Researcher: The target is a DUF2283 domain-containing protein from Alphaproteobacteria: MAIYRVREVKFIETEGGHVKLKPLREYERESSDAASVIAEVSRFFEMELSSPKALDVVDFDEVIVLDEKGDVIARFGVADFWEKEWNAVAAKGDVAHPLARSA

The starting nanobody, numbered sequentially, is: QLQLVESGGGLVQAGGSMRLSCAASGTMPNTVLGWHRQAPGKQRELVARIIRLVTYYDDSVKGRFTISRDNTKNTVYLQMNSLKVEDTAVYYCAAMVRSIEDGGPLSLYWGQGTQVTVSS

The two are predicted to dock like this:
């Protein structure tokens, strides 16, 4: 059994337009293997981002999984998730709301 | 219900600059916005997208176009510099919205488009 760390981070724009990572929260996961932790985190990440209000309430930009040595063994990007959803919706040609209809 | 209204298009000479604006009349999603364009006889294509602080640009516009947002004005912008004739298209603002409470699929909402014409 090993202890893995799951870290939620936010991207912050600094002076000069550079981006820094700000740690928000960190959780421990005890497991017999890394793949099990990565799969668990992937499932929770997808579940969190699929919620009806995720775009308003999810405050992190990335979830990182670290092993006991502190090496990053997985990354789950909020932008990567929503890029895949965007591409899937755009490829289907799903309807935009016409301006006239909203009046 | 979200409405998107594009403005700022028009006629411009090659090498010129133009800024497109997209204003929302409802709650603007604060995380996922983009610009697409459709040239005559071509498929609509992604030009730029902004997801929080992460931006994407099509290779044909990278270094020339800049997407940005102003949350206080509920507005997203596309600054277009060094314009080329091949940039001629109708430009559409888009926002990704989840309207289903039980975790249903996301949808893209589109504006009506604004014409950009680049003359040589």
């Amino acid at each position: 059994m090993a202890i893995y760390r799951v870290r939620e981070v936010k991207f912050i724009e600094t002076e000069g337009g550079h981006v820094k990572l700000k740690p928000l929260r960190e959780y421990e996961r005890e497991s017999s293997d890394a793949a099990s932790v990565i799969a668990e985190v992937s499932r929770f990440f997808e579940m969190e981002l699929s919620s009806p209000k995720a775009l308003d309430v999810v405050d992190f930009d990335e979830v990182i999984v670290l092993d006991e040595k502190g090496d990053v063994i997985a990354r789950f990007g909020v932008a990567d998730f929503w890029e895949k959803e965007w591409n899937a919706v755009a490829a289907k040609g799903d309807v935009a709301h016409p301006l006239a209809r909203s009046a | 219900q979200l409405q998107l209204v594009e403005s700022g298009g028009g006629l411009v000479q090659a090498g010129g600059s133009m800024r497109l604006s997209c204003a929302a009349s409802g709650t603007m999603p604060n995380t996922v916005l983009g610009w697409h364009r459709q040239a005559p006889g071509k498929q609509r294509e992604l030009v730029a997208r902004i997801i929080r602080l992460v931006t994407y640009y099509d290779d044909s516009v990278k270094g020339r176009f800049t997407i940005s947002r102003d949350n206080t004005k509920n507005t997203v912008y596309l600054q277009m510099n060094s314009l080329k004739v091949e940039d001629t298209a109708v430009y559409y603002c888009a926002a990704m919205v989840r309207s289903i409470e039980d975790g249903g699929p996301l949808s893209l909402y589109w504006g009506q488009g604004t014409q950009v014409t680049v003359s040589s």

Modeller: Structures and outcomes alike are computed rather than measured, with each swap's effect inferred from a predicted interface.

Researcher: What does M to W at position 96, in the binder's CDR3, do?

Modeller: It is expected to hurt. Neither version is placed reliably on the target, so contacts cannot say why.

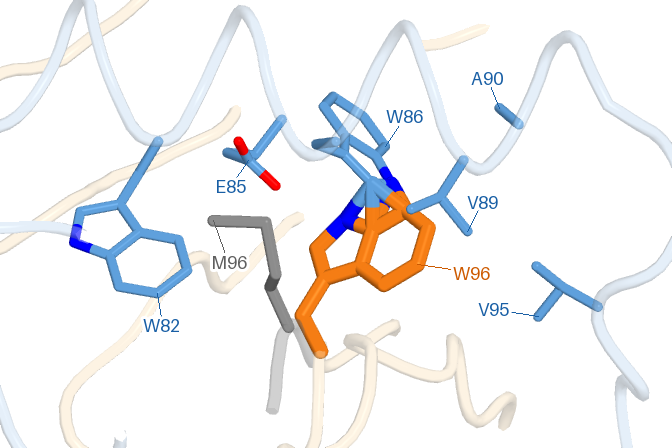
M to W at position 96 (old side chain gray, new orange), with target residues including W86 and V89 in blue. These views use one predicted model apiece and draw its polar contacts as dashes; the description keeps to bonds found in a majority of the models.

Researcher: And T to P at position 31, in CDR1?

Modeller: Predicted affinity is about the same. The proline finds no consistent partner on the target, and the starting design remains the incumbent.

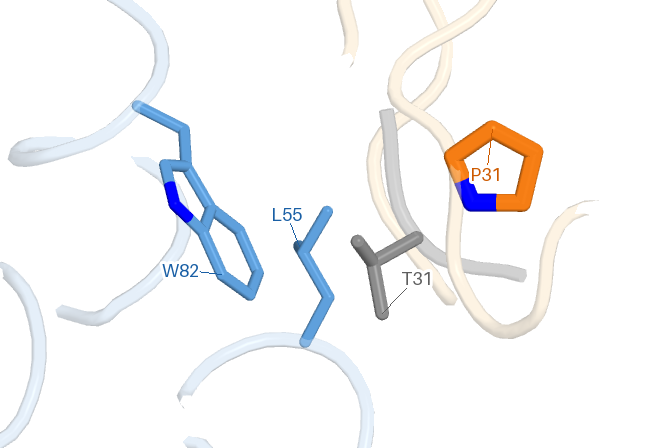
T to P at position 31, with target L55 and W82.

Researcher: R to I at position 98, in CDR3?

Modeller: The calculation is indifferent. Both the charged and the hydrophobic version lack a dependable pose to interpret, and R98 stays.

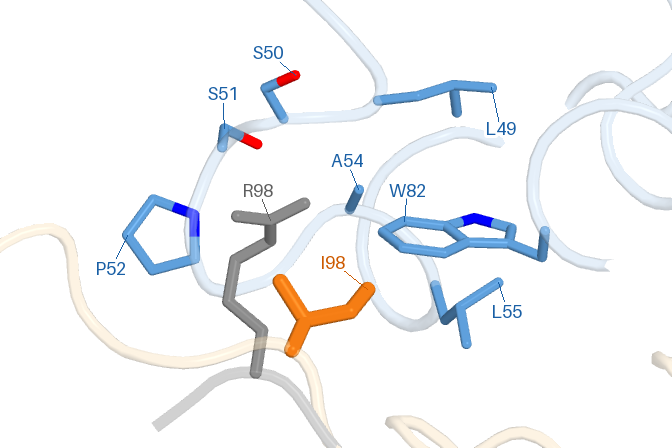
R to I at position 98, with target S51, P52 and L55.

Researcher: R to K at position 52, in CDR2?

Modeller: This is predicted to weaken binding. Lysine keeps the positive charge, but with both poses uncertain, the cause is unclear.

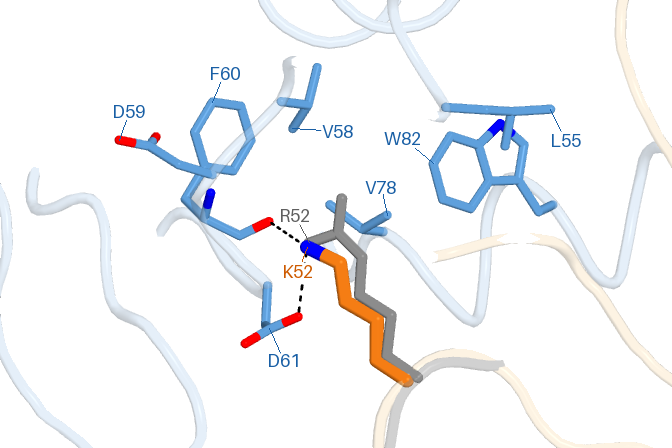
R to K at position 52, with target V58, F60 and D61.

Researcher: What about M to L at position 96?

Modeller: Predicted affinity increases, and this candidate becomes the incumbent. Where the methionine version has no settled pose, L96 rests against target E85, W86 and V89. A compact, branched hydrophobe may fit this helical surface better than flexible methionine or bulky tryptophan.

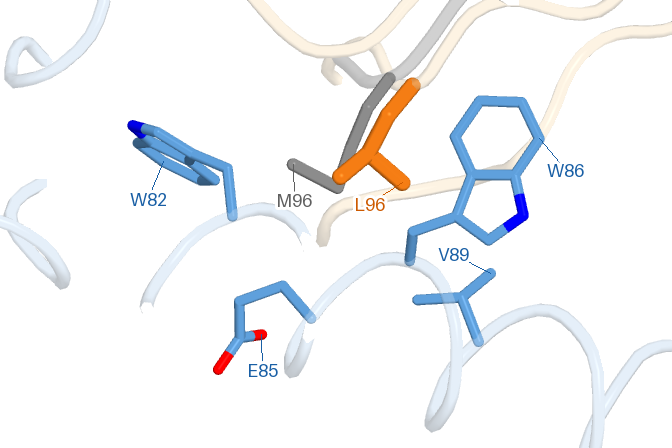
M to L at position 96, with target E85, W86 and V89.

Researcher: T to L at position 31?

Modeller: Predicted binding is essentially unchanged, so T31 stays. Threonine only grazes target L55, and leucine makes no lasting contact. With proline also neutral, this side chain seems to contribute little.

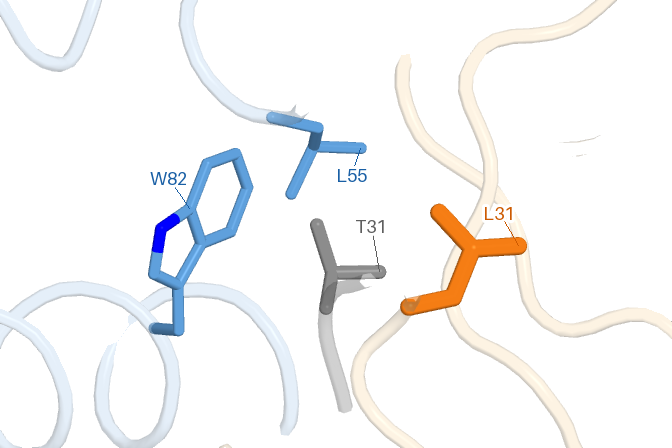
T to L at position 31, with target L55 and W82.

Researcher: V to A at position 54, in CDR2?

Modeller: The calculation disfavors it. Valine sits against target F11 and A79, while the alanine candidate has no reliable placement. Alanine is probably too small to span those nonpolar partners.

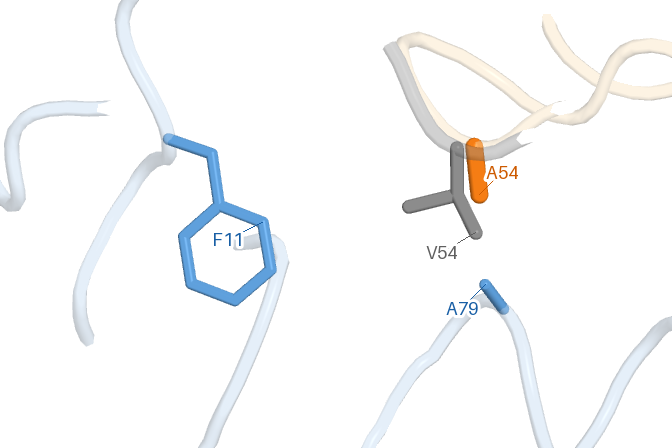
V to A at position 54, with target F11 and A79.

Researcher: R to N at position 52?

Modeller: Predicted affinity decreases. In the incumbent, R52 forms a salt bridge with target D61 and hydrogen bonds to the backbone of target V58 and F60. Short, neutral asparagine presumably cannot replace these, and the pose becomes uncertain.

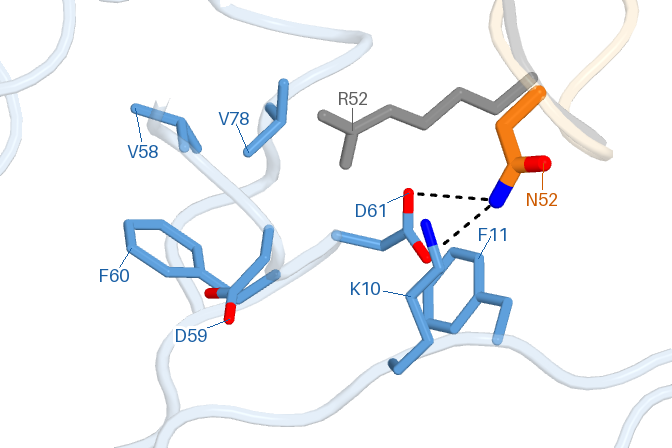
R to N at position 52, with target V58, F60 and D61.

Researcher: L to D at position 106, in CDR3?

Modeller: That is expected to hurt. Leucine lies against target W82 and E85; with aspartate, no clear pose emerges. Losing nonpolar surface and bringing a negative charge near E85 could both matter.

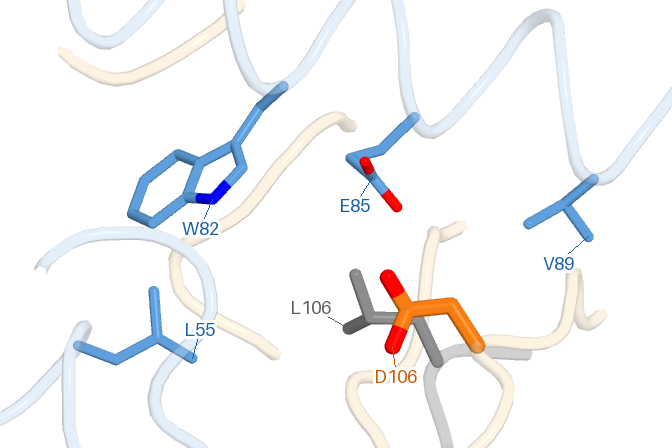
L to D at position 106, with target W82 and E85.

Researcher: And L to W at position 106?

Modeller: It is also predicted to weaken binding. Leucine's packing on target W82 and E85 again gives way to an unsettled pose. Hydrophobicity alone seems insufficient, and the indole may be too bulky.

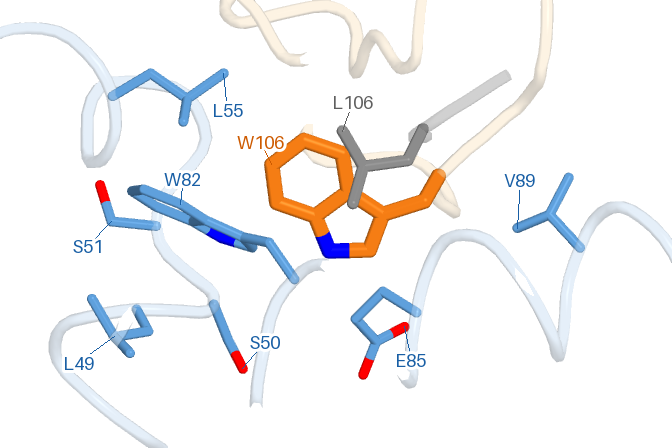
L to W at position 106, with target L55, W82 and E85.

Researcher: R to Y at position 52?

Modeller: Predicted affinity decreases sharply, and the binder cannot be placed with confidence. Tyrosine is large, but lacks the charge and multiple hydrogen bond donors that likely suit arginine to target D61 and the neighboring loop backbone.

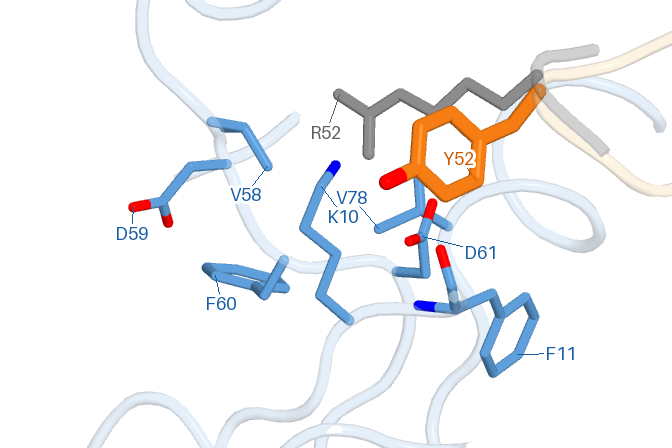
R to Y at position 52, laid onto the earlier design's pose, with target V58, F60 and D61.

Researcher: R to G at position 52?

Modeller: This is disfavored by the calculation. Glycine removes the side chain that bonds to target V58, F60 and D61, leaving the pose unresolved. Since lysine also fares worse in the starting design, arginine's geometry probably matters alongside its charge.

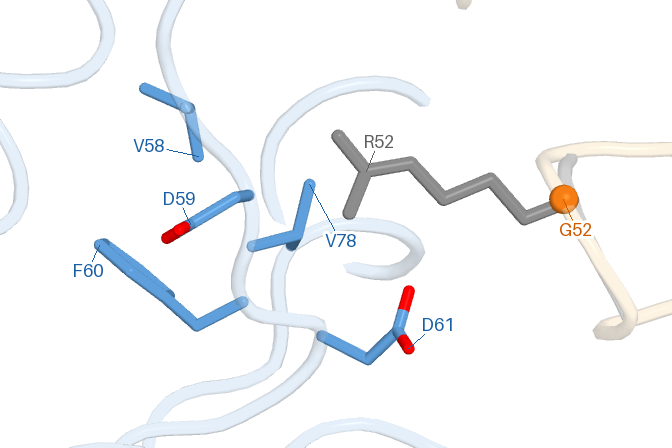
R to G at position 52, with target V58, F60 and D61.

Researcher: R to G at position 98?

Modeller: The swap is expected to hurt. R98 hydrogen bonds to the backbone of target S51 and P52 and leans on that proline; glycine yields no trustworthy pose. Isoleucine's neutral result comes from a design without a settled interface, where there may be little to lose.

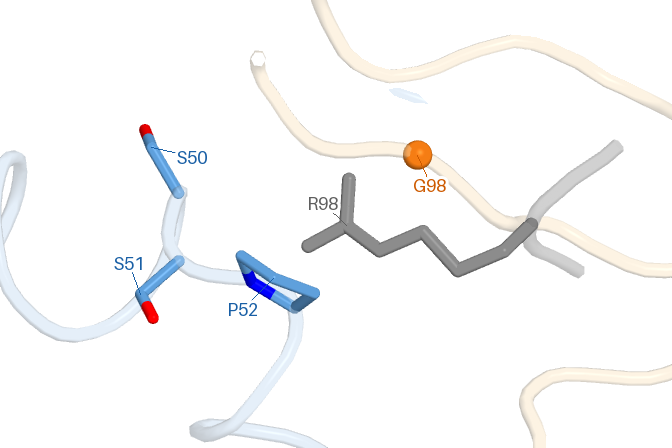
R to G at position 98, with target S50, S51 and P52.

Researcher: S to F at position 107, in CDR3?

Modeller: Predicted affinity holds about level. Serine brushes target V89, whereas phenylalanine meets target H97, and binder W110 gains contact with target A96. The added contacts bring no evident benefit, so S107 stays.

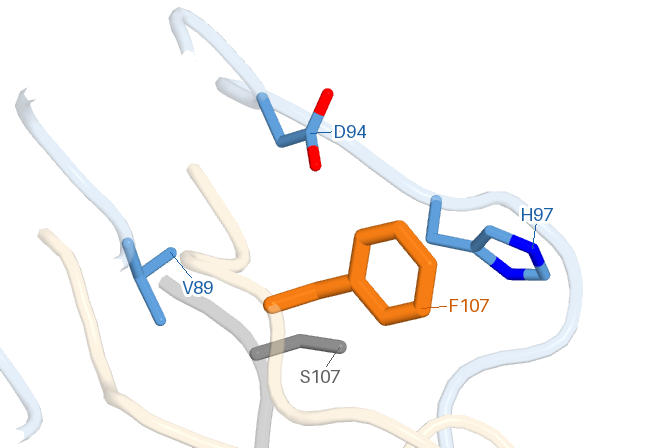
S to F at position 107, with target V89, D94 and H97.

Researcher: Y to Q at position 109, also in CDR3?

Modeller: The calculation has no real preference, and Y109 stays. Neither side chain engages the target consistently. Binder N30 loses its backbone hydrogen bond and packing with target L55, and binder L96 loses target E85, suggesting those contacts are dispensable.

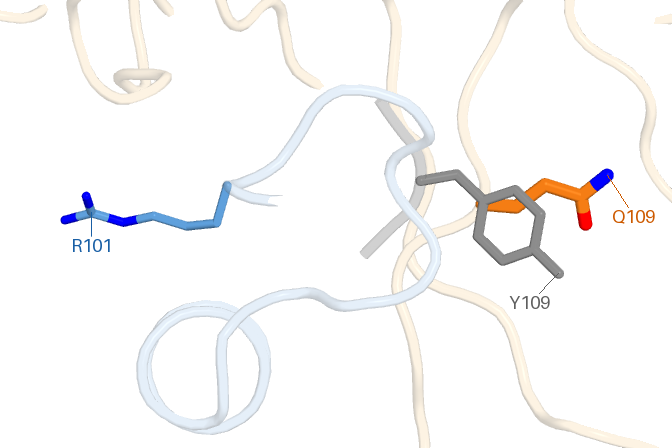
Y to Q at position 109, with target R101.

Researcher: L to H at position 96?

Modeller: It is predicted to weaken binding greatly. Leucine's fit against target E85, W86 and V89 gives way to an uncertain pose. A polar ring likely suits this largely hydrophobic patch poorly.

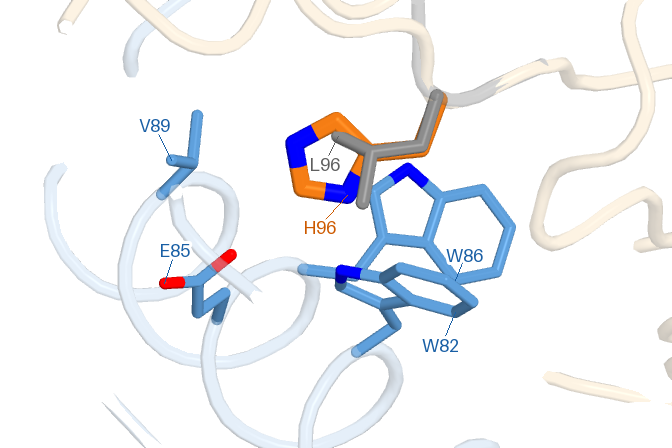
L to H at position 96, with target E85, W86 and V89.

Researcher: V to P at position 32, in CDR1?

Modeller: Predicted affinity increases greatly, making this candidate the incumbent. Proline keeps valine's contacts with target W82 and W86 and adds target L55. Binder H36 and R49 gain hydrogen bonds to target W86 and N87 respectively, and binder I51 reaches target E83, while binder L96 loses target E85 and V89. Proline's rigid ring may shape CDR1 so that the binder seats better against the helix.

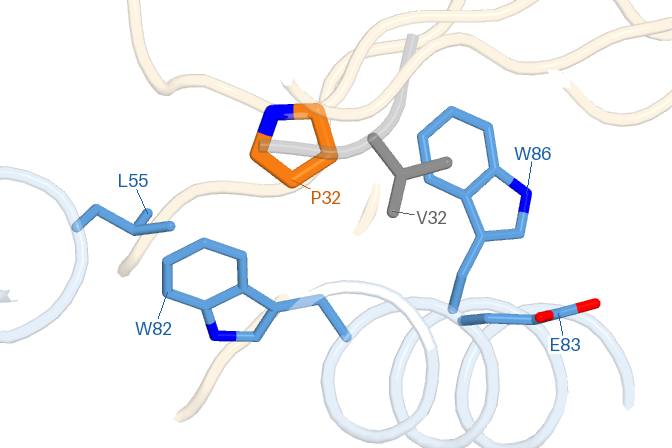
V to P at position 32, with target L55, W82 and W86.

Researcher: I to Y at position 51, in CDR2?

Modeller: This is predicted to strengthen binding and is carried forward. Both residues touch target A79 and W82, but tyrosine trades target E83 for V78, perhaps because its ring covers that nonpolar stretch better. Elsewhere, binder Y109 replaces W110 against target A96, and binder L46 loses target W86.

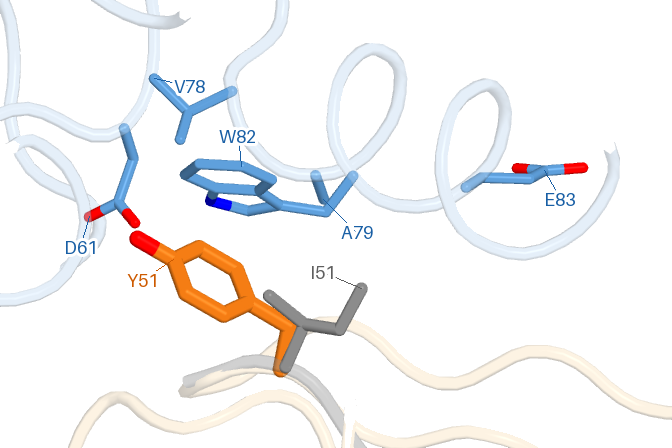
I to Y at position 51, with target V78, A79, W82 and E83.

Researcher: Which candidate ranks best overall?

Modeller: The one combining M to L at position 96, V to P at position 32 and I to Y at position 51. The calculation strongly favors it over the start, and its sequence is: QLQLVESGGGLVQAGGSMRLSCAASGTMPNTPLGWHRQAPGKQRELVARIYRLVTYYDDSVKGRFTISRDNTKNTVYLQMNSLKVEDTAVYYCAALVRSIEDGGPLSLYWGQGTQVTVSS

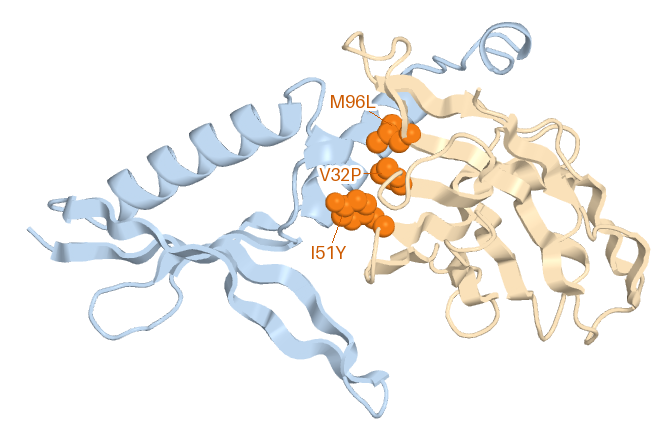
The final complex, with the target pale blue, the binder pale orange and side chains differing from the start as orange spheres.

Researcher: What does this target want from a binder?

Modeller: The predictions favor well-fitted hydrophobic packing around the target helix bearing W82 and W86. On the binder, that means proline at 32, tyrosine at 51 and leucine at 96 and 106, with valine at 54 spanning target F11 and A79. They also favor arginine at 52, for target D61 and the adjacent backbone, and at 98, for the backbone of target S51 and P52.

Further modelled contacts, untested by swaps, include binder H36 bonding to target W86, binder R49 pairing with target E83, and binder L108 lying against target W86, V89 and A90.

The predictions argue against replacing binder R52, even with lysine, cutting back the side chains at 54 or 98, or putting bulky or polar residues at 96 or 106. Binder positions 31, 107 and 109 tolerate the swaps tried but show no predicted gain.